Q: The target is an iron-sulfur cluster assembly accessory protein from Thiotrichales: MITVTPQAATQIRTASVQGNAIGLPLRIAIQQKPDGGLHYLMGFDDQQKDGDSTVETEGVTLVVDAASQPLAQGMSLDFVELEGKMEFIFINPNDPNYRAPQV

The starting binder is an antibody Fv: VH: QVQLVQSGAEVKKPGSSVKVSCKASGGSFKLKFVHWVRQAPGQGLEWMGEINPIVDRTDYNQRFKGRVTITADESTSTAYMELSSLRSEDTAVYYCARGRVRFGTFFFDIWGQGTLVTVSS VL: DIVMTQTPLSLSVTPGQPASISCRSSQSLVNIFGYNALHWYLQKPGQSPQLLIYEASNRASGVPDRFSGSGSGTDFTLKISRVEAEDVGVYYCMQSVQSRLTFGQGTKLEIK

Backbone model:
Amino acid sequence: MITVTPQAATQIRTASVQGNAIGLPLRIAIQQKPDGGLHYLMGFDDQQKDGDSTVETEGVTLVVDAASQPLAQGMSLDFVELEGKMEFIFINPNDPNYRAPQV
Amino acid sequence: QVQLVQSGAEVKKPGSSVKVSCKASGGSFKLKFVHWVRQAPGQGLEWMGEINPIVDRTDYNQRFKGRVTITADESTSTAYMELSSLRSEDTAVYYCARGRVRFGTFFFDIWGQGTLVTVSS
Amino acid sequence: DIVMTQTPLSLSVTPGQPASISCRSSQSLVNIFGYNALHWYLQKPGQSPQLLIYEASNRASGVPDRFSGSGSGTDFTLKISRVEAEDVGVYYCMQSVQSRLTFGQGTKLEIK
Repeated sequence: MITVTPQAATQIRTASVQGNAIGLPLRIAIQQKPDGGLHYLMGFDDQQKDGDSTVETEGVTLVVDAASQPLAQGMSLDFVELEGKMEFIFINPNDPNYRAPQV
Repeated sequence: QVQLVQSGAEVKKPGSSVKVSCKASGGSFKLKFVHWVRQAPGQGLEWMGEINPIVDRTDYNQRFKGRVTITADESTSTAYMELSSLRSEDTAVYYCARGRVRFGTFFFDIWGQGTLVTVSS
Repeated sequence: DIVMTQTPLSLSVTPGQPASISCRSSQSLVNIFGYNALHWYLQKPGQSPQLLIYEASNRASGVPDRFSGSGSGTDFTLKISRVEAEDVGVYYCMQSVQSRLTFGQGTKLEIK
């Protein structure tokens, strides 16, 4: 379903310590914009919603809300350098505007 | 609906300890993140520490290290803060607060009513 | 520790007039996910603090829309478009980008 690279998993765990969120899942929400593109929201979240899908991978727990699950199928979460800084990116075949990251 | 109800005011002597309770009431509230914040008379807010019972972890403001102990009893939905070796400058109102985490940010959405602790000779 | 500096420390406003409170941090409050971990609380006289704004600009439930927050990085502003009598109290900013949470000194709002 959704995958997480080892680099992203390491950074997620590091961020949970820094942000006082140890033990919380990382929530991913995807919204379809009027122009057909996708808007991504991501962060630790203490809320549990009906229809949430839980994925445990690479030692991290992800939560994807029900509306986002079809849009997240086959998506990968990575943590890479872009323009001189490290960023989370979504590699998502369901996104019409998907652009492969540059190394 | 959910409220944090704290124990009553206390008068203490220097060198003693105080233990303030903070009970969640008003339904099936599970106490997940509880923070303690104090306010000396006429002063601002000072974070003291937190408990994360999910992973049984506490984190303390190092200004108070060695003097503050924060615990929780999940069966009674009650958190406790104990401050030892009290000094007159520890005279303050002590608040508990429920921490929330939304998309990677942390804030307090519910505060207790406060507990005045007076330290005097 | 991240130092949070509020200005002004005291503010006296005629009812119906706007008010603006600044909060500056000693380092960026943008977390790894790109959100500003900066929050505003109001402590009314004789009461506990209450959440007003979270993540720099989001109003908490039940907060009137005359309150708005803005800013990013190290400079943040709380605005009240029309001050009312119930708005009196002390306003605090708080950072949560790091585990050791810190507050600004507070800004006391009074009615002229």

Where do they meet?

A: The site includes a helical stretch around Ala15, a loop from Asn20 to Leu24, a strand from Leu41 to Phe44, and the acidic Asp45 and Asp46 just beyond. Target residues have no prefix, while H: and L: mark the antibody's heavy and light chains, each numbered sequentially. Every structure and outcome here is a computed prediction, not a laboratory measurement. Each variant is built on the baseline, the best design so far, and its edits carry forward only if it ranks higher.

Q: True or false: H:Arg100His + L:Phe33Asp would cost the binder some binding.

A: True, the predicted loss is large. In the baseline, H:Arg100 forms a salt bridge with Asp46, and L:Phe33 sits among Ala15, Leu26, Met42, Gly43, Phe44 and Phe88. The variant cannot be placed reliably, so its contacts are unknown. A carboxylate probably suits that greasy patch poorly, but this pair cannot separate the two edits.

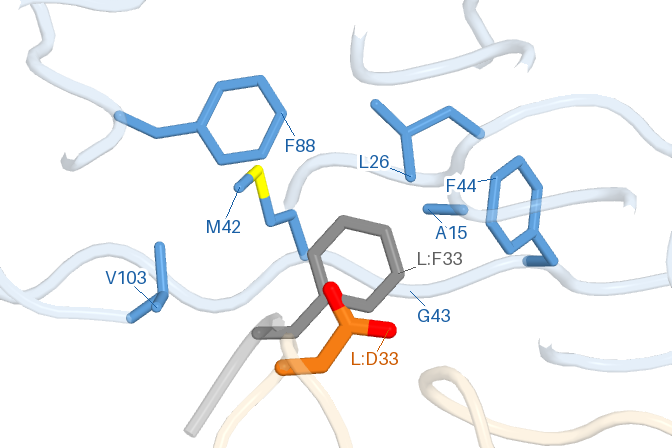
L:Phe33Asp beside target residues including Leu26, Met42, Phe44 and Phe88, with the old side chain gray, the new one orange and the target blue. Dashes in these pictures mark polar contacts in a single prediction; the discussion ignores those that don't recur across predictions.

Q: Is binding impaired by L:Tyr35His?

A: Not at all; predicted binding is enhanced, and this becomes the baseline. Histidine keeps tyrosine's hydrogen bond to the Met42 backbone and adds packing against Leu41, suggesting that the smaller ring fits better beside the strand. Among other shifts, H:Glu50 and H:Asp59 gain hydrogen bonds to Asn20, while L:Ser99 loses one.

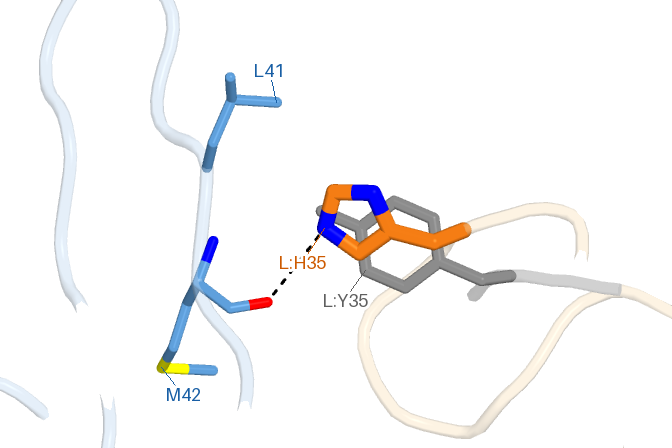
L:Tyr35His with target Leu41 and Met42.

Q: How should H:Phe33Leu rank against the baseline?

A: Far below it in predicted binding. The phenylalanine in CDR-H1 rests on Leu24, whereas leucine only grazes Asn20. H:Ile54 also loses its contact with Gly23, and H:Asp59 its bond to Asn20. The ring may help seat this whole target loop.

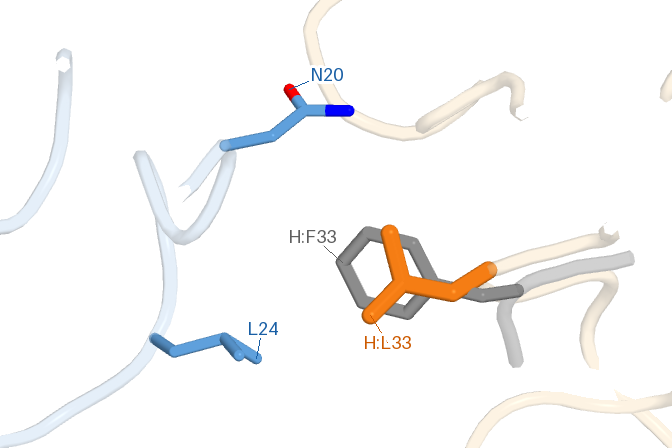
H:Phe33Leu with target Asn20 and Leu24.

Q: True or false: L:Phe33Tyr would weaken binding.

A: True, according to the prediction. Both rings lie against Leu26, Met42, Gly43 and Phe44, but nearby L:His35 loses its hydrogen bond to Met42. The added hydroxyl may be awkward in this nonpolar patch, and new contacts from H:Arg102 to Asp46 and Gln47 apparently do not compensate.

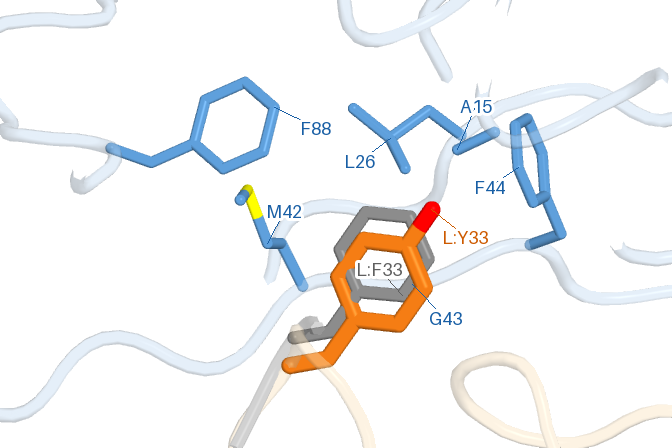
L:Phe33Tyr with target residues including Leu26, Met42, Gly43 and Phe44.

Q: Does L:Phe33Leu impair binding?

A: Yes, modelled binding falls sharply. Leucine still touches Met42 and Phe44 and picks up Ala15 and Phe88, but gives up Leu26 and Gly43. Taken with the other substitutions here, this suggests that the patch prefers a side chain that is broad and flat as well as nonpolar.

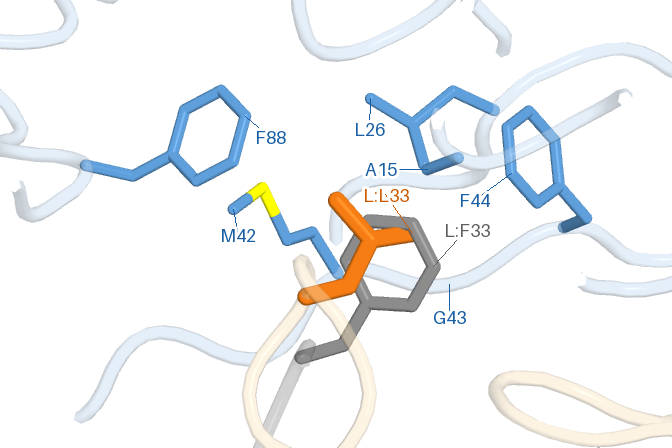
L:Phe33Leu with target Ala15, Leu26, Met42, Gly43, Phe44 and Phe88.

Q: Where does H:Arg100His rank?

A: Below the baseline in computed binding. This CDR-H3 position still reaches Asp46, but a hydrogen bond and packing replace the salt bridge. Histidine is shorter than arginine and mostly neutral, so it is probably a poorer partner for the carboxylate.

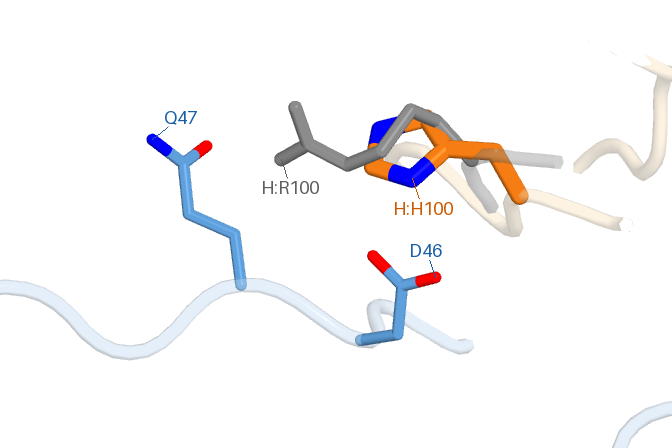
H:Arg100His with target Asp46 and Gln47.

Q: True or false: L:Ala56Val would cost some binding.

A: False; predicted binding stays about the same, and the baseline stands. Neither residue at this CDR-L2 position makes lasting contact with the target, so the extra bulk seems to matter little.

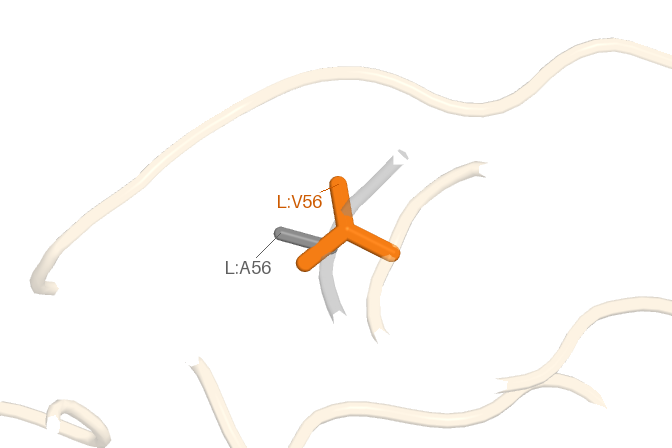
L:Ala56Val, with no target residue close enough to draw.

Q: Is binding impaired by H:Thr105Gln + L:Ala37Val?

A: Yes, it is predicted to be. Neither position holds a steady target contact before or after, so direct contacts do not explain it. Elsewhere, L:Phe33 loses Gly43 and H:Asp59 loses its bond to Asn20, although H:Arg102 and L:Ile32 gain contacts. Either larger side chain might disturb the shape of its loop.

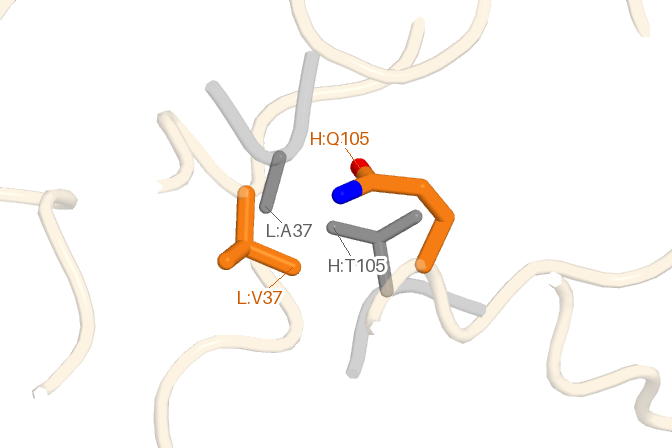
H:Thr105Gln + L:Ala37Val, with no target residue near enough to show.

Q: How does H:Val101Phe compare with the baseline?

A: About level in the prediction, so valine stays. Phenylalanine keeps the packing against Leu24, Phe44 and Asp46 and adds Ala21 and Asp45, while H:Phe103 loses Gly43. Both residues hydrogen-bond to Asp46 through their backbone, which may explain the tolerance. Touching more of the target does not necessarily improve a design.

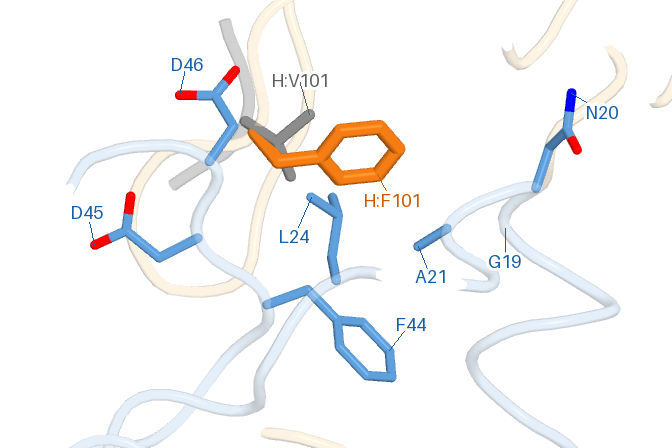
H:Val101Phe with target residues including Ala21, Leu24, Phe44, Asp45 and Asp46.

Q: True or false: H:Phe33Leu + H:Ile54Pro would give up some binding.

A: True, modelled binding drops. H:Leu33 touches Asp46 in place of Leu24, and the proline in CDR-H2 loses isoleucine's hold on Gly23 and Leu24. Both variants containing H:Leu33 thus point to the value of covering Leu24, though proline's effect on its own is untested.

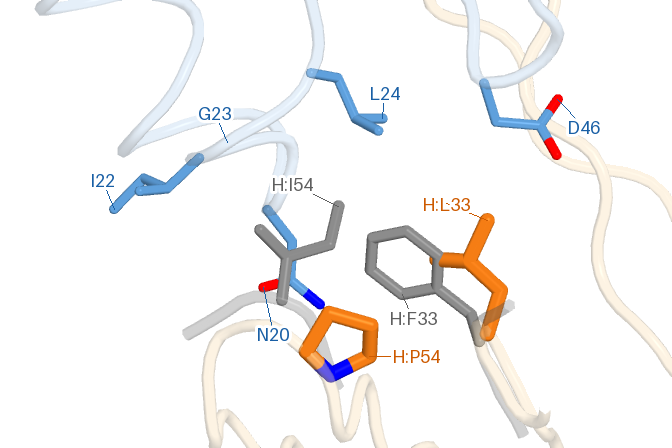
H:Phe33Leu + H:Ile54Pro with target Asn20, Ile22, Gly23, Leu24 and Asp46.

Q: Does binding suffer with H:Phe106Tyr + L:Ile32Leu?

A: Yes, it is expected to weaken. H:Phe106 leans on Asn20, whereas tyrosine lies against Gly19 and hydrogen-bonds to its backbone. In CDR-L1, L:Leu32 trades isoleucine's contact with Ala15 for Gln11 and Phe88. Either rearrangement could be responsible, and the contacts do not say which.

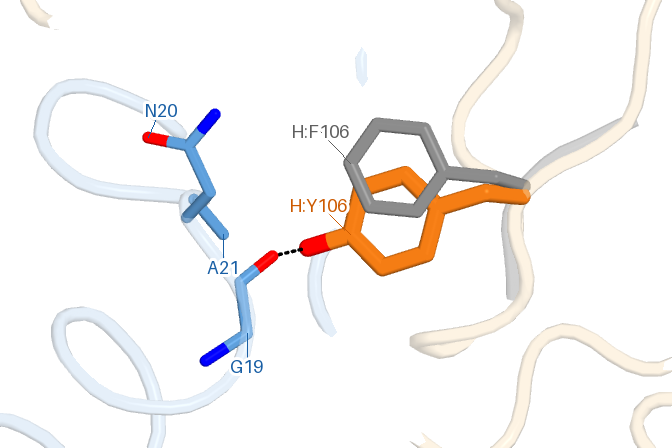
H:Phe106Tyr with target Gly19, Asn20 and Ala21.

Q: How should H:Phe29Ser + L:Ser99His be ranked?

A: Above the baseline in predicted binding, so both edits carry forward. L:Ser99 in CDR-L3 only brushes Asn20, while the longer histidine packs against it and forms a hydrogen bond. That polar pairing is a plausible cause, since neither H:Phe29 nor H:Ser29 steadily touches the target, but no variant isolates it.

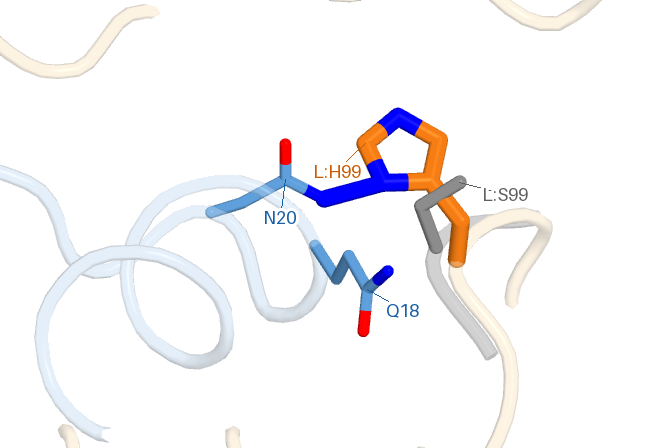
L:Ser99His with target Gln18 and Asn20.

Q: True or false: H:Arg57Asp would reduce binding.

A: False; computed binding is retained, though without a gain the edit is left behind. Arginine lies against Ile22, which aspartate hardly reaches. Neither that packing nor the positive charge appears important at this CDR-H2 position.

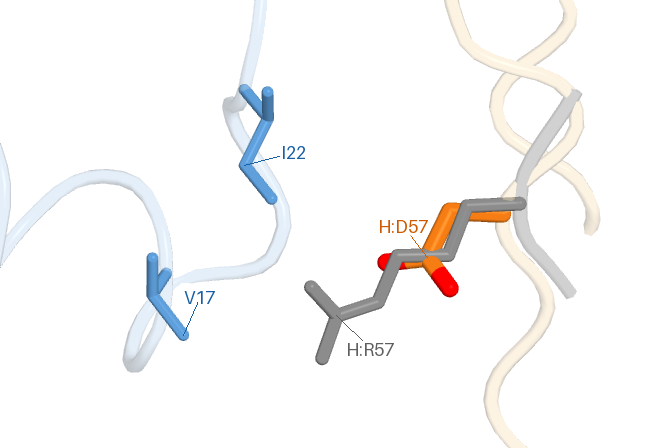
H:Arg57Asp with target Val17 and Ile22.

Q: Is binding impaired by H:Asp59Ser?

A: No, it is roughly preserved in the prediction, and the baseline is unchanged. Aspartate's hydrogen bond to Asn20 gives way to a faint contact from serine. That bond seems dispensable here, perhaps because Asn20 has other partners.

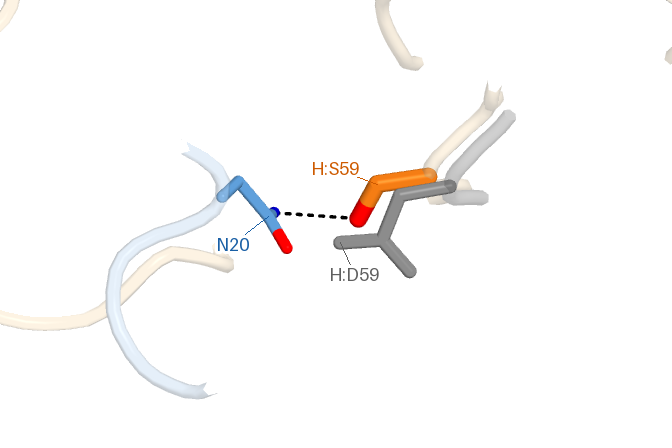
H:Asp59Ser with target Asn20.

Q: Where does H:Phe106Lys stand against the baseline?

A: Above it in modelled binding, and it becomes the new baseline. The ring's packing against Asn20 is replaced by a hydrogen bond to the Gly19 backbone. H:Asn52 and H:Arg57 gain hydrogen bonds with Asn20 and L:Phe33 regains Phe88, while H:Asp59 loses its bond to Asn20 and L:His99 its packing there. A flexible amine may suit the carbonyl at this helix end. Tyrosine also bonds to Gly19, in a pair of edits that ranks lower, so that bond alone guarantees nothing.

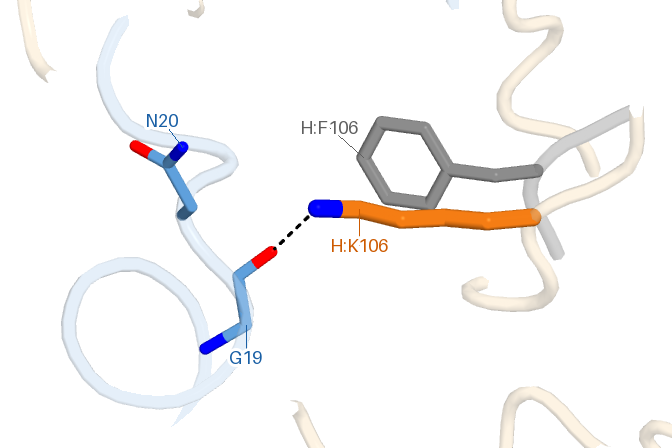
H:Phe106Lys with target Gly19 and Asn20.

Q: True or false: L:Ala56Val would cost this baseline some binding.

A: False; predicted binding is again about the same, and alanine stays. As before, neither side chain settles against the target.

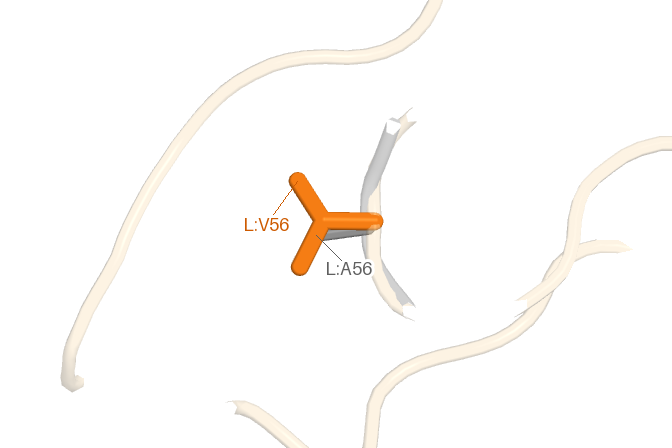
L:Ala56Val, with no target residue within drawing distance.

Q: Which design ranks best overall?

A: The one carrying L:Tyr35His + H:Phe29Ser + L:Ser99His + H:Phe106Lys, which is predicted to bind far better than the start, with a confidently modelled interface. Its sequence is: VH: QVQLVQSGAEVKKPGSSVKVSCKASGGSSKLKFVHWVRQAPGQGLEWMGEINPIVDRTDYNQRFKGRVTITADESTSTAYMELSSLRSEDTAVYYCARGRVRFGTKFFDIWGQGTLVTVSS VL: DIVMTQTPLSLSVTPGQPASISCRSSQSLVNIFGHNALHWYLQKPGQSPQLLIYEASNRASGVPDRFSGSGSGTDFTLKISRVEAEDVGVYYCMQSVQHRLTFGQGTKLEIK

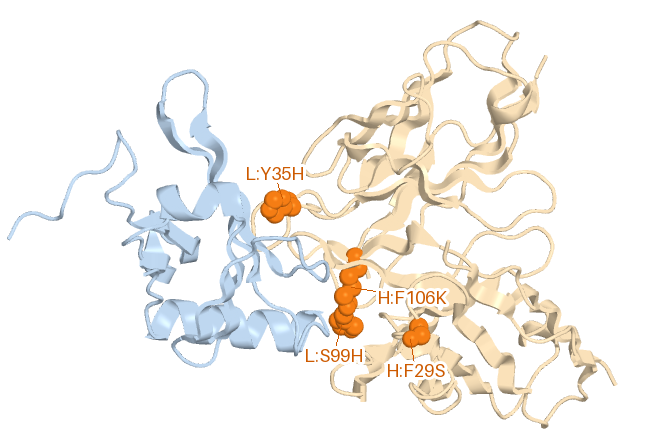
The whole final complex, with the target pale blue, the binder pale orange and the side chains that differ from the start as orange spheres.

Q: What does this target want from a binder?

A: The predictions favor phenylalanine at both L:33, against Leu26 and Met42 to Phe44, and H:33, over Leu24. They favor H:Arg100 for its charge beside Asp46, the compact polar ring of L:His35 beside Leu41 and Met42, and the long, flexible H:Lys106 at Gly19. L:His99 is supported only together with H:Ser29.

CDR-H3 also pairs backbone to backbone with Phe44 and Asp46 through H:Val101, H:Phe103 and H:Gly104, an arrangement probably worth preserving. There is room for variation at H:57, H:59, H:101 and L:56, at least for the side chains tried. The predictions argue against leucine in place of either key phenylalanine, polar groups at L:33, and giving up the Asp46 salt bridge, and they suggest caution when enlarging loop residues even if those make no steady target contact.